# A nanobody against the DUF2442 domain-containing protein of Anaerolinea

The nanobody covered a surface of this protein made up of an acidic strand, a short helix and an adjoining loop, where positive charges lay near an exposed leucine. CDR3 ran along the strand and helix, while CDR2 and nearby framework residues lay mainly against the loop.

Target sequence: MSTLVNEIQQARAQSVRITEDMLVVELTDGRVISVPLAWYPRLWYGSESERAHFEIIGEGEYIHWPELDEDLSVSGILKGRRSLENPESLKKWLAKRQK

Starting nanobody: DVQLVESGGGLVQAGGSLRVSCAASGRTSRTKSMGWFRQAPGKEREFVAAIRLSSGSTYYADSVKGRFTISRDSAKNTVYLQMNSLKPEDTAVYYCAASNLPVRGGVDVEEIFAYWGQGTQVTVSS

Backbone model:
Amino acid sequence: MSTLVNEIQQARAQSVRITEDMLVVELTDGRVISVPLAWYPRLWYGSESERAHFEIIGEGEYIHWPELDEDLSVSGILKGRRSLENPESLKKWLAKRQK
Amino acid sequence: DVQLVESGGGLVQAGGSLRVSCAASGRTSRTKSMGWFRQAPGKEREFVAAIRLSSGSTYYADSVKGRFTISRDSAKNTVYLQMNSLKPEDTAVYYCAASNLPVRGGVDVEEIFAYWGQGTQVTVSS
Repeated sequence: MSTLVNEIQQARAQSVRITEDMLVVELTDGRVISVPLAWYPRLWYGSESERAHFEIIGEGEYIHWPELDEDLSVSGILKGRRSLENPESLKKWLAKRQK
Repeated sequence: DVQLVESGGGLVQAGGSLRVSCAASGRTSRTKSMGWFRQAPGKEREFVAAIRLSSGSTYYADSVKGRFTISRDSAKNTVYLQMNSLKPEDTAVYYCAASNLPVRGGVDVEEIFAYWGQGTQVTVSS
């Protein structure tokens, strides 16, 4: 086994797009990962413009949405991790946005 | 560097409650998140709860949702874990942890915490 396999498994985001119901992440190694947007409620309840305003940070390890105050790790997406945010914490955040 | 000191562990009967505390000191200005992990004998350390210090947003493992509450004292860099409806399987050493990264729903919580306390024992008797 070569060291190239290990480098390919260190996944980094290259591009991100959001459809009506999916988060789609293209990785630098050529993989494309698509997960349900509803796995990340802050993205789900975000407006189209808020969703489009993201930054790929940590040299591709994380995707940050400043207006939604949300990060996703690429490793977390690959592991099938959903948001661990407490529903009461999310409810408070949603309430502030509708004032 | 950040130093973390846990307190408040002890022995409690099943169904009871206990509150553990963690005080952060040292170079705390860069700390964005604090949390709690636990390790029972013979098991891997597991995530329990975390809080983003700036916003107060909280995050919980499924095994403790509805029973445990993490909170903070923003003036003193102290976090608390209120543990209610305790079960014998909650018996573990509870570790405070801190991160210079803000915890968010989509990050891998096990990988962002860099600073760890010495732990405090919580024992739940049947």

Numbering is sequential along each chain, with no antibody scheme applied. All structures and outcomes were computed, and none was measured by experiment.

## Trial 1: Position 58

The first mutation put histidine in place of Thr58, a CDR2 residue that hydrogen-bonded to the target's Asn86 and Ser89. The bottom line was poorer predicted binding. No reliable pose emerged, but the ring may have fitted badly where the backbones met.

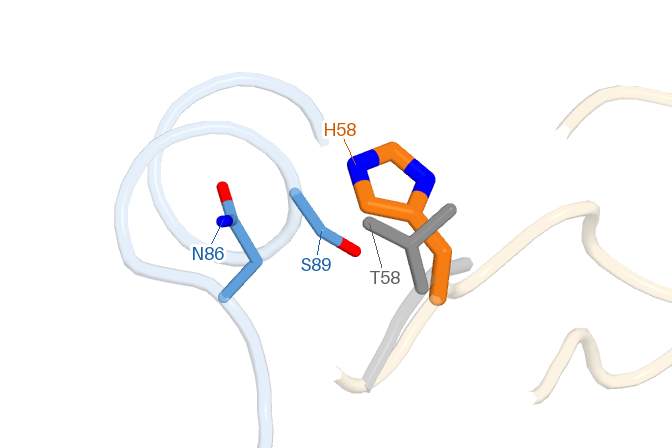
Histidine in place of Thr58 near the target's Asn86 and Ser89, with the old side chain gray, the new one orange and target residues blue. Here and below, any dashes link polar atoms that lie close in one sampled model; the description keeps to bonds found in a majority of the models.

## Trial 2: Position 104

Glycine went in place of Arg104 in CDR3, which had formed salt bridges with the target's Asp69 and Asp71. In the predictions, this variant far outperformed the starting design and became the best design so far.

Gly104 only grazed the target. However, the binder's Arg52 gained a salt bridge to Asp71 and was no longer close to the target's like-charged Arg42, while the binder's Leu101 settled against the target's Tyr62. Perhaps two arginines had been crowding one acidic patch.

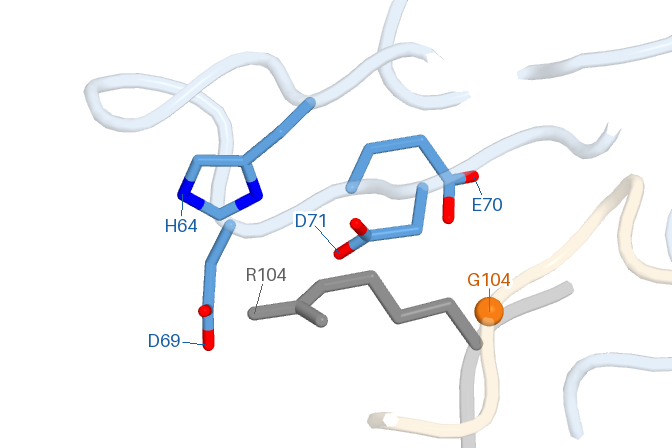
Glycine in place of Arg104, near the target's Asp69, Glu70 and Asp71.

## Trial 3: Position 57

Glutamate was tried in place of Ser57 in CDR2, which hydrogen-bonded to the target's Arg42. It was expected to weaken binding greatly, and the complex could not be modelled with confidence. Although the charge might have suited Arg42, there may have been too little room for a longer side chain.

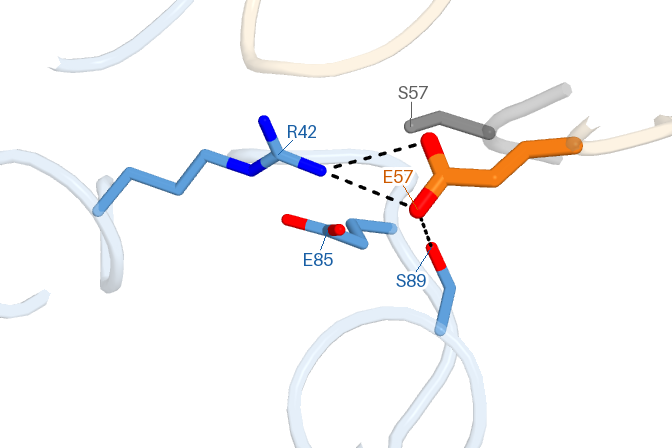
Glutamate in place of Ser57, near the target's Arg42, Glu85 and Ser89.

## Trial 4: Position 101

Tyrosine went in place of Leu101, the CDR3 residue resting on the target's Tyr62. The variant was predicted to bind about as well as the best design so far, and was not kept. The ring also reached the target's Gly58, but around Tyr62 the binder gained contact through Ile112 and lost it through Pro102 and Val107, apparently an even trade.

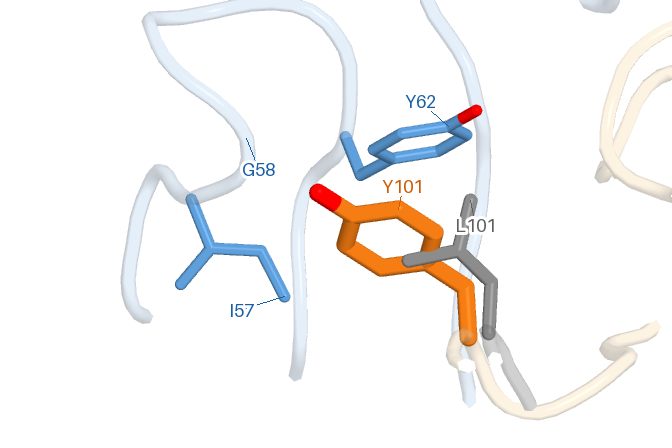
Tyrosine in place of Leu101, near the target's Ile57, Gly58 and Tyr62.

## Trial 5: Position 109

Phenylalanine was put in place of Val109 in CDR3, which by then only brushed the target's Arg81 and Leu84. The outcome was a gain in predicted binding, and the mutation was carried forward. Phe109 packed against Leu84, probably burying nonpolar surface that the shorter valine had left uncovered.

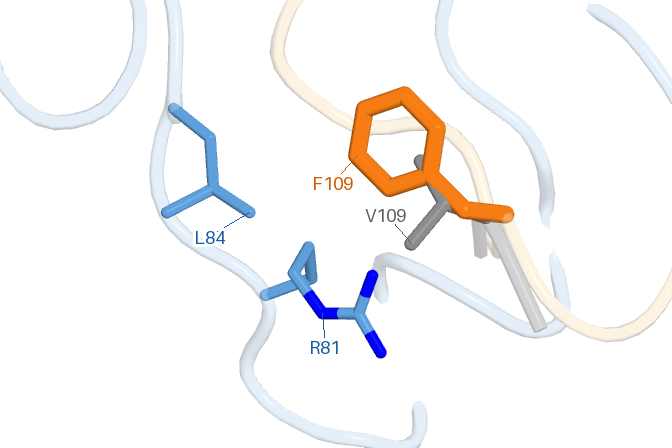
Phenylalanine in place of Val109, near the target's Arg81 and Leu84.

## Trial 6: Positions 57, 101 and 108

This trial combined arginine in place of Ser57 with isoleucine in place of both Leu101 and Asp108. Ser57 had bonded to the target's Arg42, Leu101 had touched its Tyr62, and Asp108 had engaged its Ser73, Ser75 and Lys79.

The set appeared highly detrimental to modelled binding and gave no dependable pose. Placing arginine beside Arg42 or losing the salt bridge to Lys79 could each have contributed.

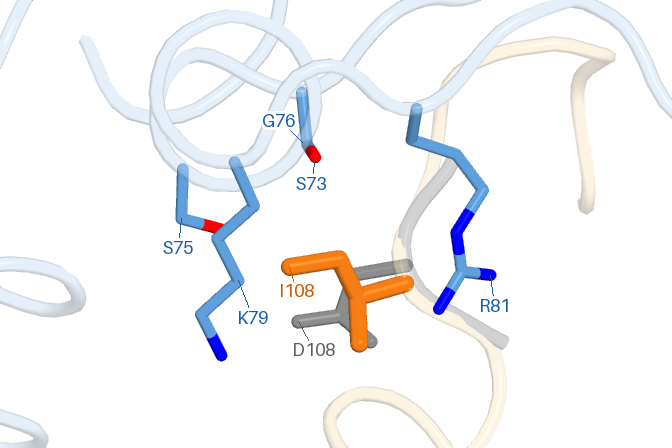
Isoleucine in place of Asp108, near the target's Ser73, Ser75, Lys79 and Arg81.

## Trial 7: Positions 100, 101 and 107

CDR3 received glycine in place of Asn100, tyrosine in place of Leu101 and methionine in place of Val107. Asn100 had made no lasting contact, Leu101 had lain on the target's Tyr62, and Val107 on its Tyr62, Asp71 and Leu72. The net result was improved predicted binding, and all three mutations were kept.

Gly100 stayed clear of the target, Tyr101 spread over its Ile57, Gly58 and Tyr62, and Met107 extended to its Ser73. Broader packing may have outweighed the lost contacts between the binder's Pro102 and Tyr62 and the lost salt bridge from its Arg52 to Asp69. No single mutation could be credited, and Tyr101 alone had been neutral earlier.

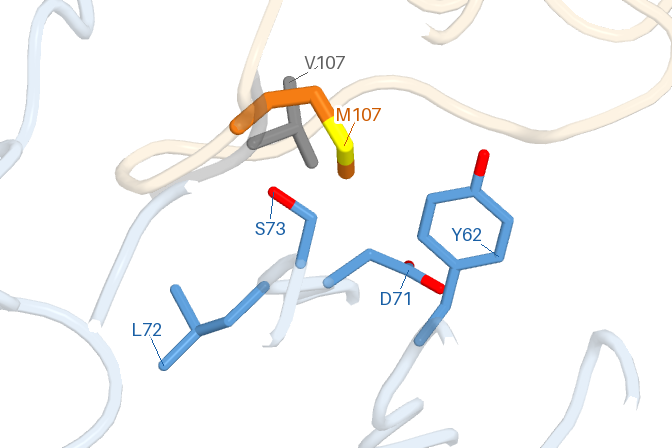
Methionine in place of Val107, near the target's Tyr62, Asp71, Leu72 and Ser73.

## Trial 8: Position 106

Glutamine was tried in place of Gly106 in CDR3, whose backbone paired with that of the target's Ser73. In the calculations, it fell far short of the best design so far.

Gln106 kept that bond and added contacts with the target's Tyr40, Gly76 and Arg81, while the binder's Met107 and Asp108 lost some packing. The contacts alone did not explain so large a drop, though a side chain wedged here may have strained the loop.

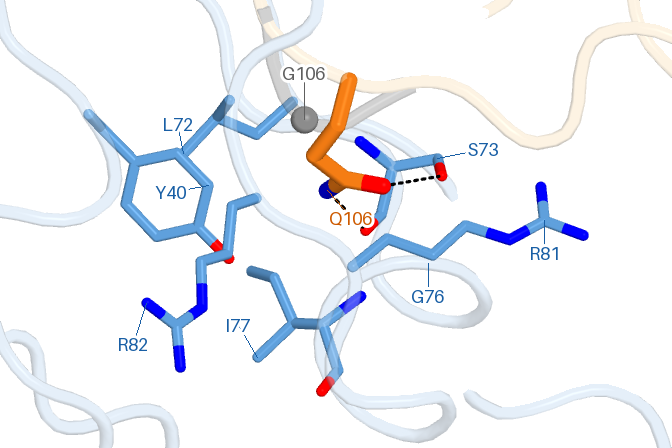
Glutamine in place of Gly106, near the target's Tyr40, Ser73, Gly76 and Arg81.

## Trial 9: Position 57

Tyrosine went in place of Ser57, which now hydrogen-bonded to the target's Arg42 and Ser89. The prediction was much weaker binding. Tyr57 made only a glancing contact with the target's Asp21, and the binder's Glu110 lost its salt bridge to Arg81, suggesting that the bulky ring had displaced the nanobody.

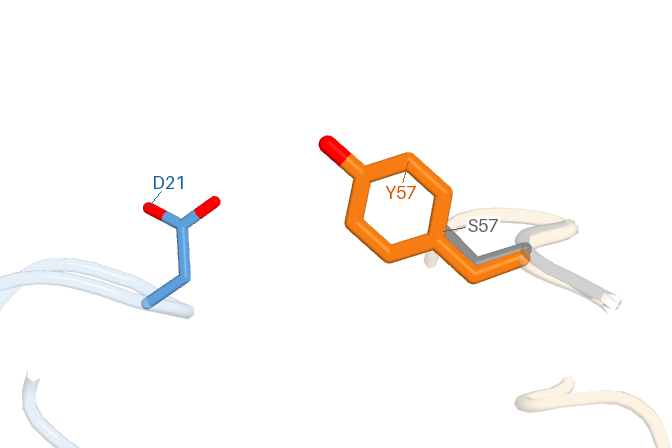
Tyrosine in place of Ser57 near the target's Asp21, with the old binder laid onto the new pose.

## Trial 10: Positions 52, 58 and 108

The variant carried tyrosine in place of Arg52 and serine in place of both Thr58 and Asp108. Arg52 had held the target's Asp69 and Asp71, Thr58 its Asn86 and Ser89, and Asp108 its Ser73, Ser75, Lys79 and Arg81.

It was predicted to bind far worse, and its placement was uncertain. Removing salt bridges at two sites was a plausible cause, though the effects could not be separated.

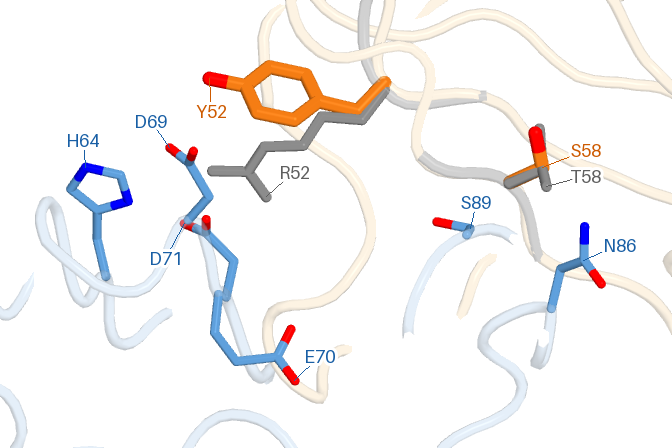
Tyrosine in place of Arg52 and serine in place of Thr58, laid onto the earlier design's pose near the target's Asp69, Asp71, Asn86 and Ser89.

## Trial 11: Position 57

Proline was put in place of Ser57, the hydrogen-bonding partner of the target's Arg42 and Ser89. The outcome was no real change in predicted binding, and serine stayed.

Pro57 touched the target only lightly, while the binder's Arg52 and Ser55 formed new bonds to the target's Asp69. The serine's hydrogen bonds thus seemed dispensable, and compactness may have mattered more.

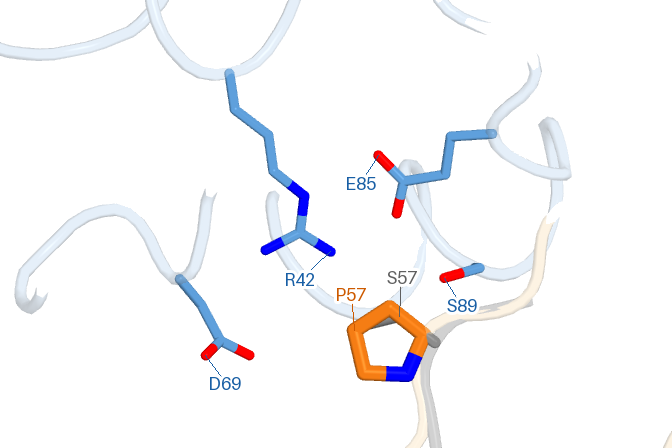
Proline in place of Ser57, near the target's Arg42, Asp69, Glu85 and Ser89.

## Trial 12: Positions 52, 102 and 105

Asparagine went in place of Arg52, arginine in place of Pro102 and lysine in place of Gly105. Arg52 had engaged the target's Asp69 and Asp71, Pro102 had rested on Asp71, and the Gly105 backbone had bonded to the target's Glu70 and Leu84.

Together they appeared very damaging to predicted binding, and no trustworthy pose was found. Added positive charge near the acidic strand evidently did not suffice, perhaps because the long side chains lacked space.

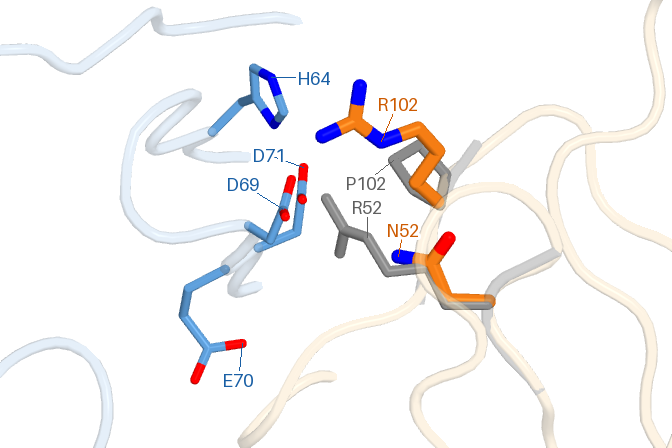
Arginine in place of Pro102 and asparagine in place of Arg52, laid onto the earlier design's pose near the target's Asp69, Glu70 and Asp71.

## Trial 13: Position 59

Glutamate was tried in place of Tyr59 in CDR2, which lay against the target's Leu84 and Glu85. Predicted binding was much poorer. The nanobody adopted a different pose, in which Glu59 had no consistent partner. Losing aromatic packing while bringing a negative charge toward Glu85 probably disfavored the original arrangement.

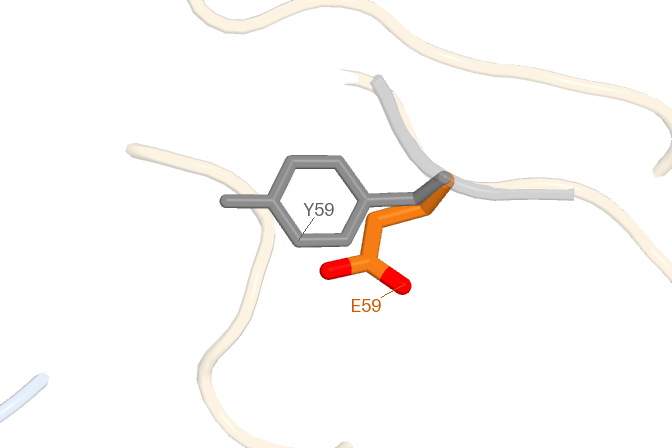
Glutamate in place of Tyr59, with the old binder laid onto the new pose and no target residue close enough to draw.

## Trial 14: Position 111

Aspartate went in place of Glu111 in CDR3, which hydrogen-bonded to the target's Gln9. Computationally it matched the best design so far, which was retained. Asp111 lost Gln9 and sat near the target's like-charged Glu61, while the binder's Arg52 regained its salt bridge to Asp69. The Gln9 contact seemed to be worth little, or was compensated.

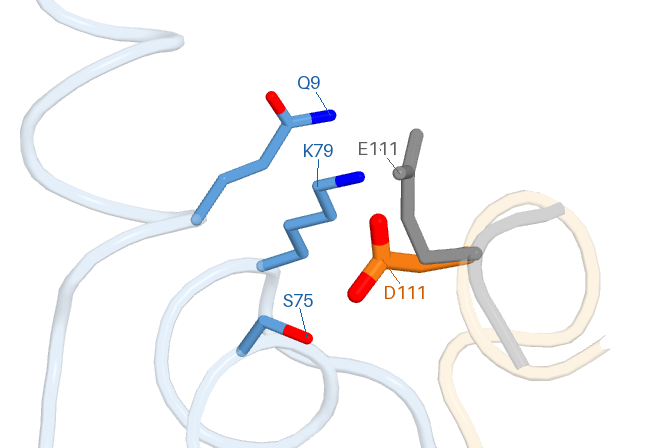
Aspartate in place of Glu111, near the target's Gln9, Ser75 and Lys79.

## Trial 15: Positions 52, 105 and 109

This set had isoleucine in place of Arg52, threonine in place of Gly105 and valine in place of Phe109. Arg52 had contacted the target's Asp69 and Asp71, Gly105 its Glu70 and Leu84, and Phe109 also Leu84.

The combination was expected to weaken binding sharply and produced no credible pose. Valine had already ranked below phenylalanine here, and the lost charge and added bulk elsewhere may have compounded that.

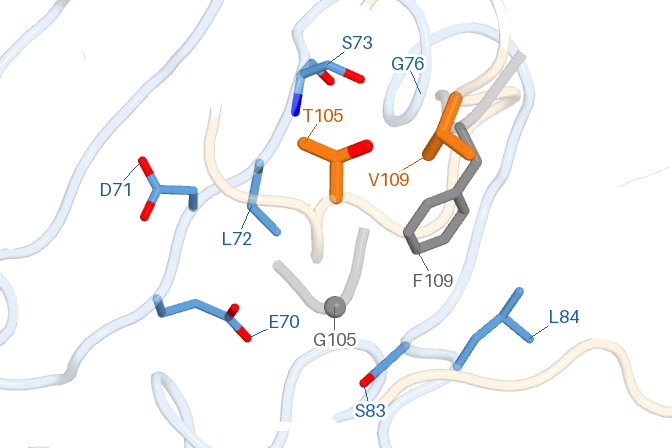
Threonine in place of Gly105 and valine in place of Phe109, laid onto the earlier design's pose near the target's Glu70, Asp71 and Leu84.

## Trial 16: Positions 57, 101 and 104

Alanine went in place of Ser57, aspartate in place of Tyr101 and asparagine in place of Gly104. Ser57 had bonded to the target's Arg42 and Ser89, Tyr101 had covered its Ile57, Gly58 and Tyr62, and Gly104 had skimmed its Glu70 and Asp71.

This variant was predicted to bind far worse, with no convincing pose. A charge on the nonpolar patch or renewed crowding at 104 might have been responsible, but neither was tested alone.

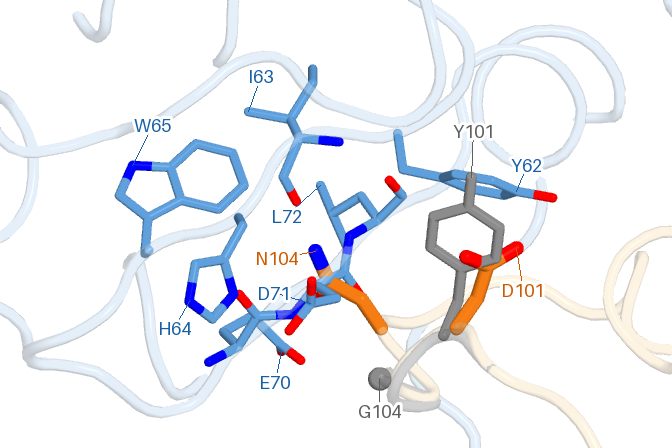
Asparagine in place of Gly104 and aspartate in place of Tyr101, laid onto the earlier design's pose near the target's Tyr62, His64, Glu70 and Asp71.

## The final design and what the target wants

The best design overall came from trial 7 and carried Gly100, Tyr101, Gly104, Met107 and Phe109. It had a confidently modelled interface and was predicted to bind far better than the start.

Final nanobody: DVQLVESGGGLVQAGGSLRVSCAASGRTSRTKSMGWFRQAPGKEREFVAAIRLSSGSTYYADSVKGRFTISRDSAKNTVYLQMNSLKPEDTAVYYCAASGYPVGGGMDFEEIFAYWGQGTQVTVSS

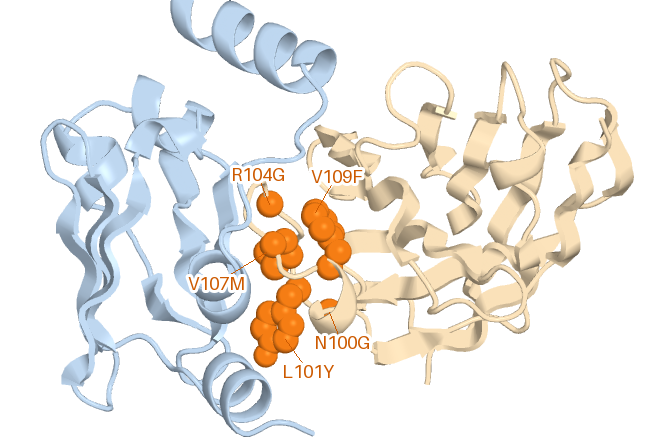
The final complex, with the target pale blue, the binder pale orange and side chains differing from the start as orange spheres.

The predictions favored a CDR3 lying close along the target's strand, with glycine at 104 and the backbone hydrogen bonds of Gly105 and Gly106 intact. They also favored generous nonpolar cover, with the binder's Phe47, Tyr59 and Phe109 around the target's Leu84, and its Tyr101, Met107 and Ile112 around Tyr62. In CDR2, they preferred threonine to histidine at 58 and a compact serine or proline at 57.

The favored design paired the binder's Arg52 with the target's Asp71, and its Asp108 and Glu110 with the basic patch of Lys79 and Arg81. Replacements of Arg52, Gly105 and Asp108 fared badly, though only in combinations, while position 111 accepted either acidic residue. The predictions argued against bulk at 57 or 106, a negative charge at 59 and arginine at 104, even though that arginine formed salt bridges.